# Reading a minibinder's interface with a high-potential iron-sulfur protein

The target is a high-potential iron-sulfur protein from Cellvibrionaceae, possibly a single domain of it.

Target sequence: MKLSGIGAGLALIPVTNLAVAQAPVQVSPTDPQASALGYVEQSPQAASNCANCAQAKGDLSAEWVGCNIFPGKEVKAAGWCKVWSPRPQ

The starting design, a 76-residue minibinder: SLSKRERAFVAREIIEAFPYMAIGKENGASRRIKRIYRRHIRMFDRMLAEPKFKDPSAAHYAHALRVVKSEMLKLL

Predicted starting complex, target first:
């Protein structure tokens, strides 16, 4: 029961990463705040998603992008929510 | 256009409404929670009435305020 597969693997992953600064939290559609705005990870409209939303910030070509409505968090670039509006040109 | 302080204030007011909307959606809104909704709605209405929120540069903030207001109204 002291095999390296259990002790080493669990100790390395959970313990060594506890002190690391957390990456931006990815918003889930099941988060209560996200659910309240109808957030989904795949937009039902081909032309409108988080990557082209006026609230988007950061690297808009990334899979996960920042959003002003969820500060300190990221939303799926292909996603959408009720707050979506087109980016000003 | 909106100042840095005004942009921060709008974002904070929207974000602060989220937990109360989540509570109301999951459990139904109590009288106390509905008072919080109405307070936020009145503030959003005051901001939306200001000429600066009708400017194109503020349109996405005005849209966000209207959407969040609409969601709170559904929960009253």
């Amino acid at each position: 029961m002291k095999l390296s597969g259990i002790g080493a693997g669990l100790a390395l992953i959970p313990v060594t990463n506890l002190a690391v600064a957390q990456a931006p939290v990815q918003v889930s559609p099941t988060d209560p705040q996200a659910s309240a705005l109808g957030y989904v990870e795949q937009s039902p409209q081909a032309a409108s998603n988080c990557a082209n939303c006026a609230q988007a910030k950061g690297d808009l070509s990334a899979e996960w992008v920042g959003c002003n409505i969820f500060p300190g968090k990221e939303v799926k670039a292909a996603g959408w929510c009720k707050v979506w509006s087109p980016r000003p040109q | 256009s909106l100042s840095k302080r005004e942009r921060a204030f709008v974002a904070r007011e929207i974000i602060e409404a989220f937990p109360y909307m989540a509570i109301g959606k999951e459990n139904g809104a109590s009288r106390r929670i509905k008072r919080i909704y109405r307070r936020h709605i009145r503030m959003f209405d005051r901001m939306l009435a200001e000429p600066k929120f009708k400017d194109p540069s503020a349109a996405h903030y005005a849209h966000a305020l209207r959407v969040v207001k609409s969601e709170m109204l559904k929960l009253l």

The site combines a helical patch of the target (P32, Q33, A36, L37) with loops carrying A54, Q55, N68, I69, P71 and K82 through S85. The binder faces it with helices 1 and 3. All structures and binding outcomes here are computed predictions, not measurements. Each variant is built on and compared with the template, meaning the best design so far.

## 1. V68→M

Binder V68, in helix 3, just grazes target L37. What does V68→M do to recognition of the target?

Prediction: Recognition suffers. The variant has no reliable pose, so its contacts are unknown. Perhaps the longer methionine does not fit the space that valine occupies. V68 stays.

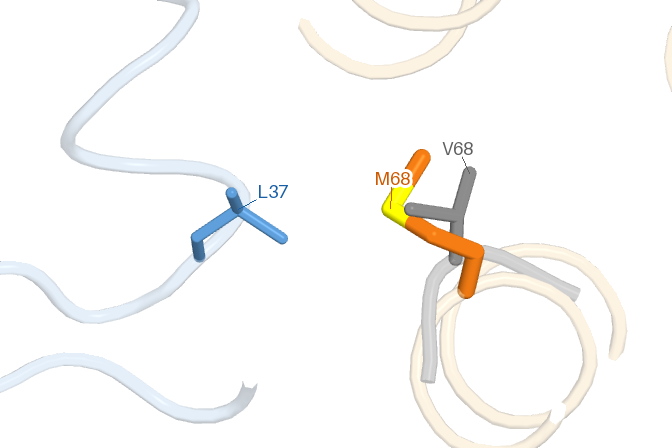
V68→M near target L37, with the old side chain in gray, the new one in orange and the target in blue. Here and below, any dashes link polar atoms that lie close in one sampled model; some don't hold up in repeat predictions, and the text doesn't count them.

## 2. H63→L

Binder H63, in helix 3, rests against target V83 and hydrogen-bonds to the backbone of W84. Suppose H63→L were present: would this be a poorer binder?

Prediction: Yes, a poorer one. The complex cannot be modelled with confidence. Leucine's side chain cannot form hydrogen bonds, which may explain the loss. H63 stays.

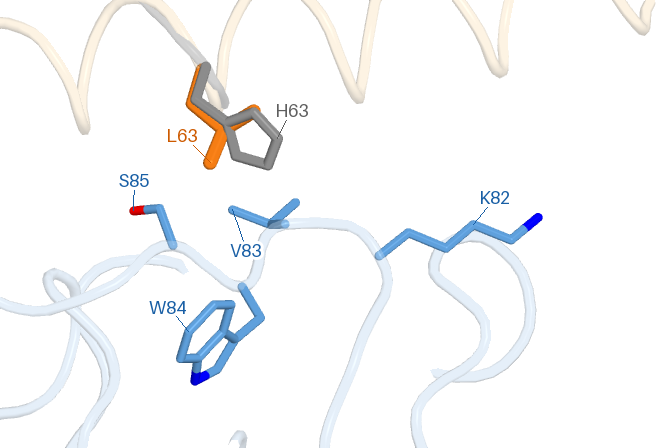
H63→L, laid onto the template's pose, with target K82, V83, W84 and S85.

## 3. H60→N

Binder H60, in helix 3, lies against target A54. If your budget covers only variants that improve binding, does H60→N qualify?

Prediction: It doesn't; binding goes down. No dependable pose emerges. The smaller asparagine may be unable to cover A54 as the histidine ring does, and the template keeps H60.

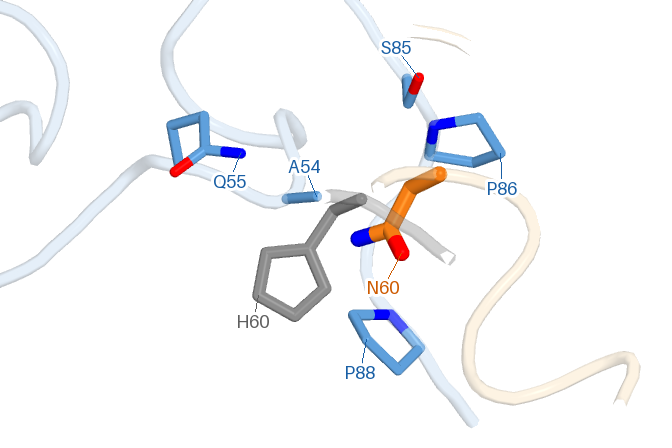
H60→N with target A54, Q55, S85, P86 and P88.

## 4. A11→L

Binder A11, in helix 1, makes no consistent contact with the target. Is binding worse or better with A11→L?

Prediction: Far better. L11 packs against target N68, while binder I14 loses its contact with target I69, and binder F18 its contact with target F70. Leucine probably spans a gap that alanine's methyl group cannot, burying more of this loop. This variant becomes the template.

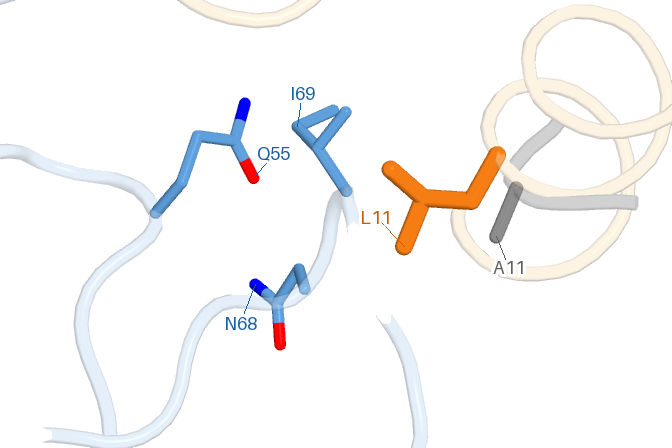
A11→L with target Q55, N68 and I69.

## 5. Y61→T

Binder Y61, in helix 3, brushes target Q55. How does Y61→T affect recognition?

Prediction: Recognition suffers. T61 has no consistent contact with the target. Threonine may be too short to reach Q55, and its branching next to the backbone tends to suit helices poorly. The mutation is dropped.

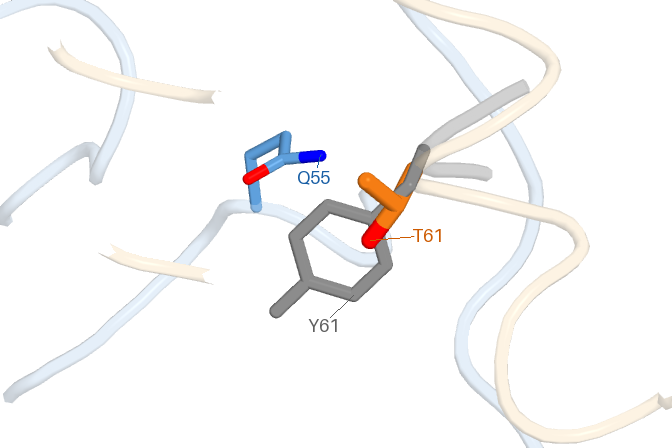
Y61→T with target Q55.

## 6. Y61→F + E71→I

In binder helix 3, Y61 lightly touches target Q55, while E71 lies against target K82 and forms a salt bridge with it. Would Y61→F + E71→I make a poorer binder?

Prediction: No, about as good as before. F61 still brushes Q55, and I71 grazes target A36 and L37. The salt bridge is gone, but so is the close approach of binder K74 to the similarly positive K82. These changes may offset one another, though the two mutations cannot be judged separately. Neither is kept.

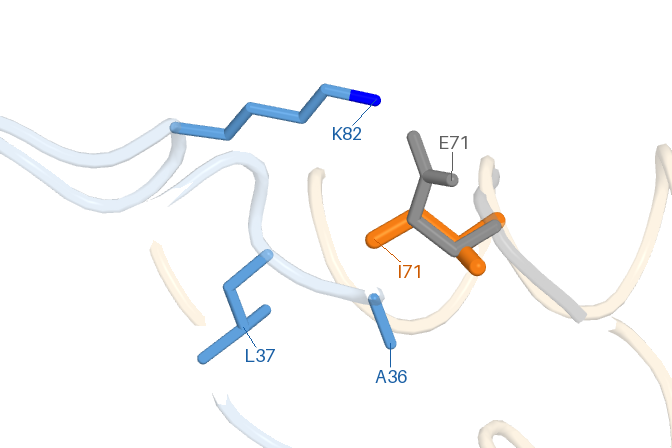
E71→I with target A36, L37 and K82.

## 7. H63→M

In the current template, binder H63 hydrogen-bonds to the backbone of both target K82 and W84, and sits against V83. On a budget reserved for improved binding, does H63→M qualify?

Prediction: It doesn't; binding falls sharply. There is no trustworthy pose to inspect. Methionine offers flexible nonpolar packing, but probably cannot replace the hydrogen bonds of histidine's ring nitrogens. The template is unchanged.

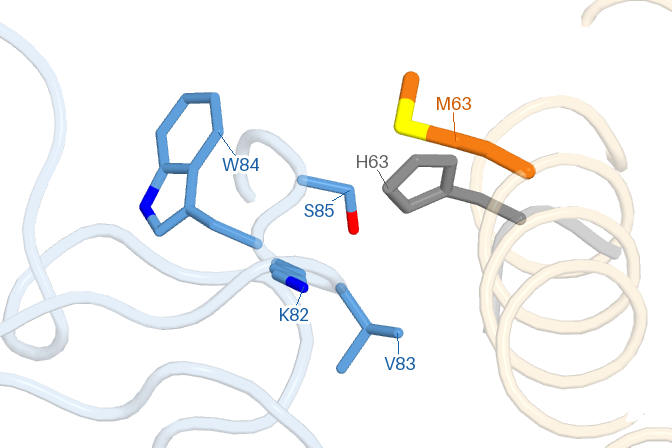
H63→M with target K82, V83, W84 and S85.

## 8. H63→F

H63→F puts a different aromatic ring where the binder's histidine meets target K82, V83 and W84. Is binding worse or better?

Prediction: Far worse. Again the binder cannot be placed reliably. Leucine, methionine and phenylalanine differ in shape, but all lack histidine's nitrogens, suggesting that this position depends on hydrogen bonding. H63 stays.

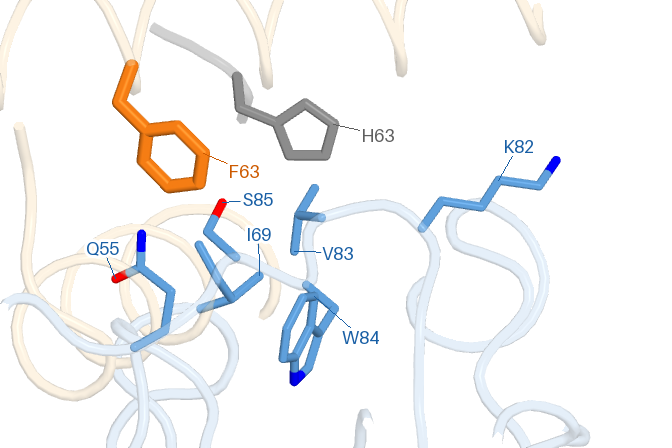
H63→F, laid onto the template's pose, with target Q55, I69, K82, V83, W84 and S85.

## 9. M21→L + Y61→L

Binder M21, in helix 1, rests on target A36, and binder Y61, in helix 3, skims target Q55. What is the effect of M21→L + Y61→L on recognition?

Prediction: Recognition improves. L21 lightly touches A36, and L61 does the same with Q55. Elsewhere, binder P19 now packs against target Q33, and binder K25 comes near the like charge of target K82. These contacts do not clearly explain the gain, though leucine's preference for helices may contribute. Neither mutation can take the credit alone, and both enter the template.

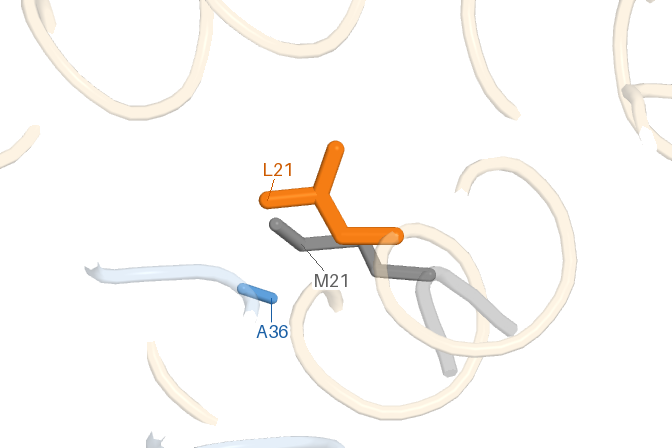
M21→L with target A36.

## 10. M72→F

Binder M72, in helix 3, has no lasting contact with the target. Suppose M72→F were present: would binding be poorer?

Prediction: No, about the same. F72 does not engage the target either, which is probably why exchanging one large nonpolar side chain for another matters little. M72 stays.

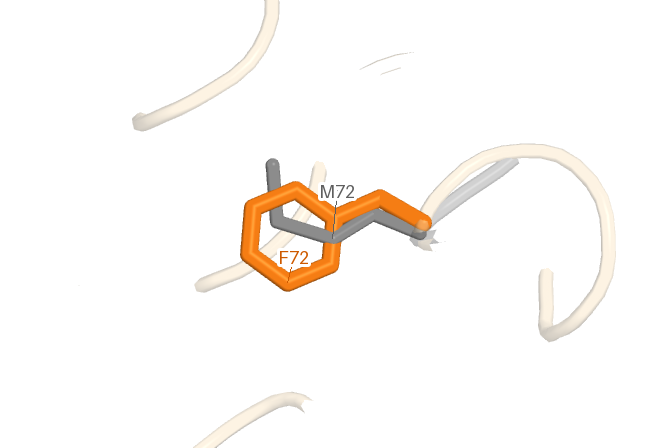
M72→F, with no target residue near enough to be drawn.

## 11. L61→T

Binder L61, in helix 3, just reaches target Q55. If only better binders are worth paying for, does L61→T qualify?

Prediction: It doesn't; binding goes down. T61 has no steady partner on the target. Binder L11 gains contact with target I69, but binder P19 and A64 lose their packing against target Q33 and V83, respectively. Threonine trails both tyrosine and leucine here, perhaps because its short, branched side chain alters how helix 3 sits. L61 stays.

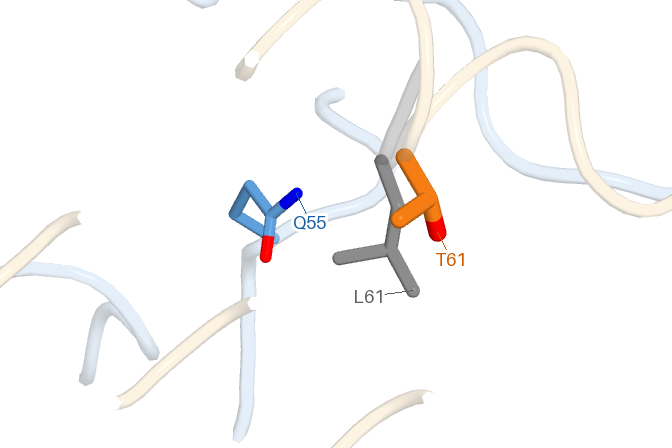
L61→T with target Q55.

## 12. A64→V

Binder A64, in helix 3, sits against target V83. Is binding worse or better with A64→V?

Prediction: Worse. V64 keeps the contact with V83 and also reaches target I69, so the contacts alone do not explain the decline. Valine may crowd a closely fitted spot, and it favors helices less than alanine does. A64 stays.

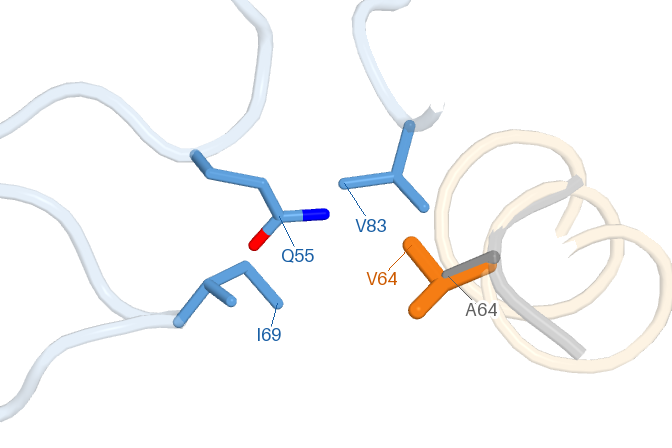
A64→V with target Q55, I69 and V83.

## 13. E71→D

Binder E71, in helix 3, meets target K82 through both packing and a salt bridge. How does the shorter acid introduced by E71→D affect recognition?

Prediction: Recognition looks essentially the same. D71 keeps the salt bridge without the packing. Binder K25 gains a hydrogen bond to the backbone of target A36, and binder K74 is no longer close to K82. These shifts may balance out, or the position may simply be tolerant. E71 stays.

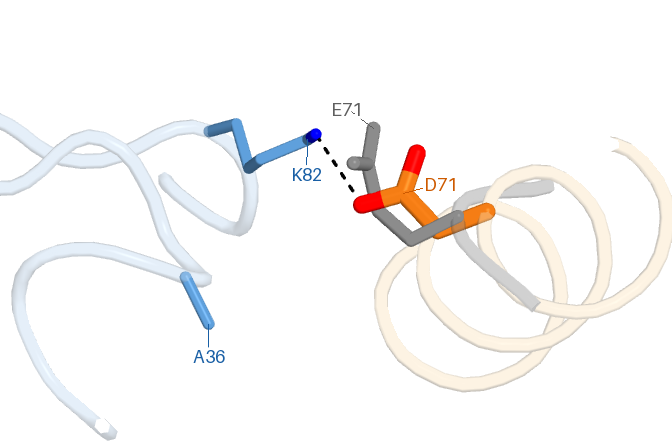
E71→D with target A36 and K82.

## 14. P19→H + A22→M

In binder helix 1, P19 rests against target Q33 and A22 against target P32. Suppose P19→H + A22→M were present: would this be a poorer binder?

Prediction: Yes, a far poorer one. H19 only grazes Q33, while M22 packs against P32 and Q33. Binder E26 gains contact with P32, and binder K25 is no longer near target K82. The larger side chains may disturb the fit against the target's helical patch, but the contacts offer no clear cause, and neither mutation can be blamed alone. Both are dropped.

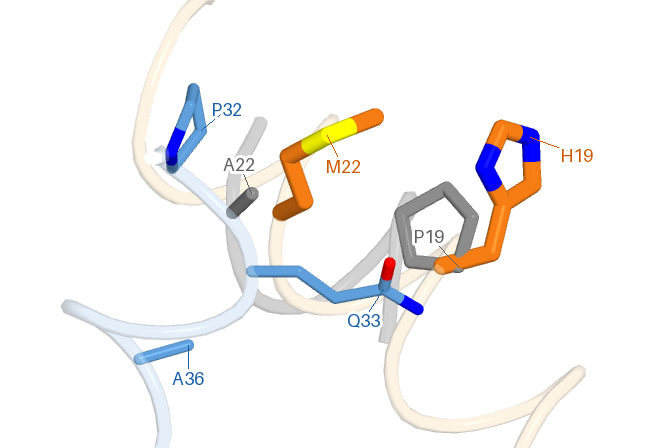
P19→H + A22→M with target P32, Q33 and A36.

## 15. F18→I

Binder F18, in helix 1, packs against target Q33, L37 and I69. With funds only for variants that improve binding, does F18→I qualify?

Prediction: It qualifies; binding goes up. I18 keeps Q33 and L37 but gives up I69. Losing a contact does not itself explain a gain; possibly the more compact isoleucine lets helix 1 settle more comfortably on the target. This variant becomes the template.

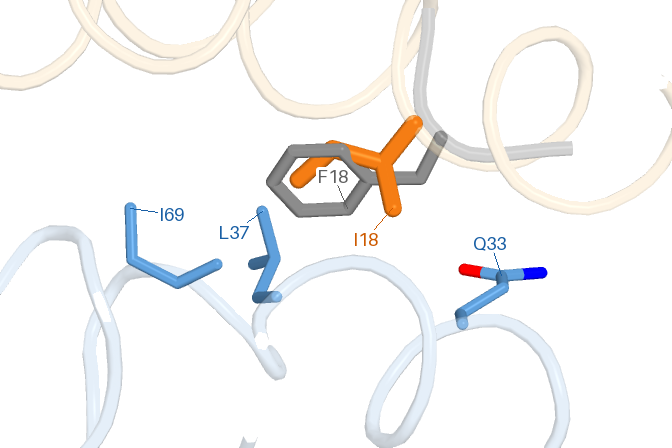
F18→I with target Q33, L37 and I69.

## 16. P19→L

Binder P19, in helix 1, lies against target Q33. Is binding worse or better with P19→L?

Prediction: Neither; it is about unchanged. L19 only brushes Q33. Leucine usually suits a helix better than proline, which may compensate for the lighter contact. P19 stays.

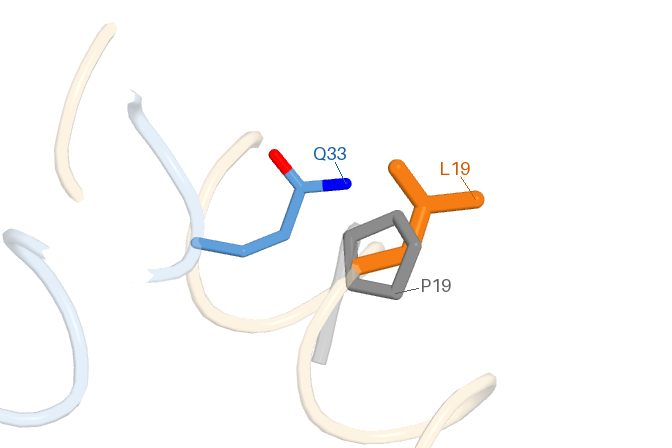
P19→L with target Q33.

## The resulting design

The best design in the series carries A11→L + F18→I + M21→L + Y61→L. It is predicted to bind far better than the starting design, and its interface is modelled with confidence.

Final sequence: SLSKRERAFVLREIIEAIPYLAIGKENGASRRIKRIYRRHIRMFDRMLAEPKFKDPSAAHLAHALRVVKSEMLKLL

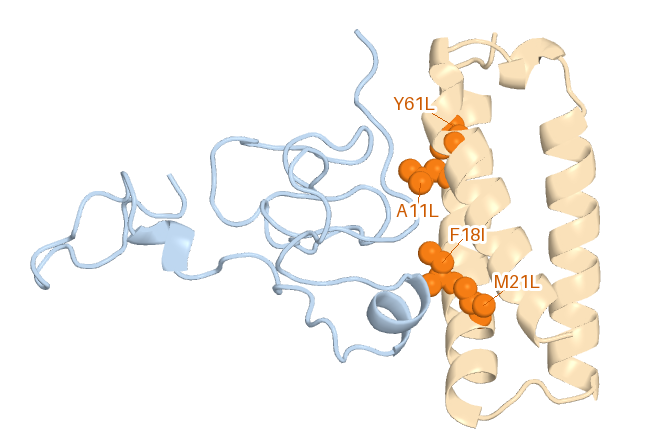
The whole final complex, with the target in pale blue, the binder in pale orange and the side chains that differ from the start as orange spheres.

## What this target wants from a binder

On binder helix 1, the predictions favor medium-sized aliphatic side chains: L11 reaching target N68, and I18 against target Q33 and L37. Binder I15, never varied, covers target I69 and P71, while binder P19, L21 and A22 line the helical patch. Leucine is tolerated at position 19, and the leucines at 21 and 61 show their benefit only as a pair, having never been separated.

On helix 3, the predictions favor histidine at 63, where it hydrogen-bonds to the target's backbone at K82 and W84. They also favor H60 over asparagine beside target A54, and a small alanine at 64 against target V83. Binder V67, also never varied, lies on target K82 and V83. Binder positions 71 and 72 appear more forgiving.

The changes to avoid, according to these predictions, are nonpolar replacements for H63 and the pairing of histidine at 19 with methionine at 22, followed by asparagine at 60, threonine at 61, valine at 64 and methionine at 68.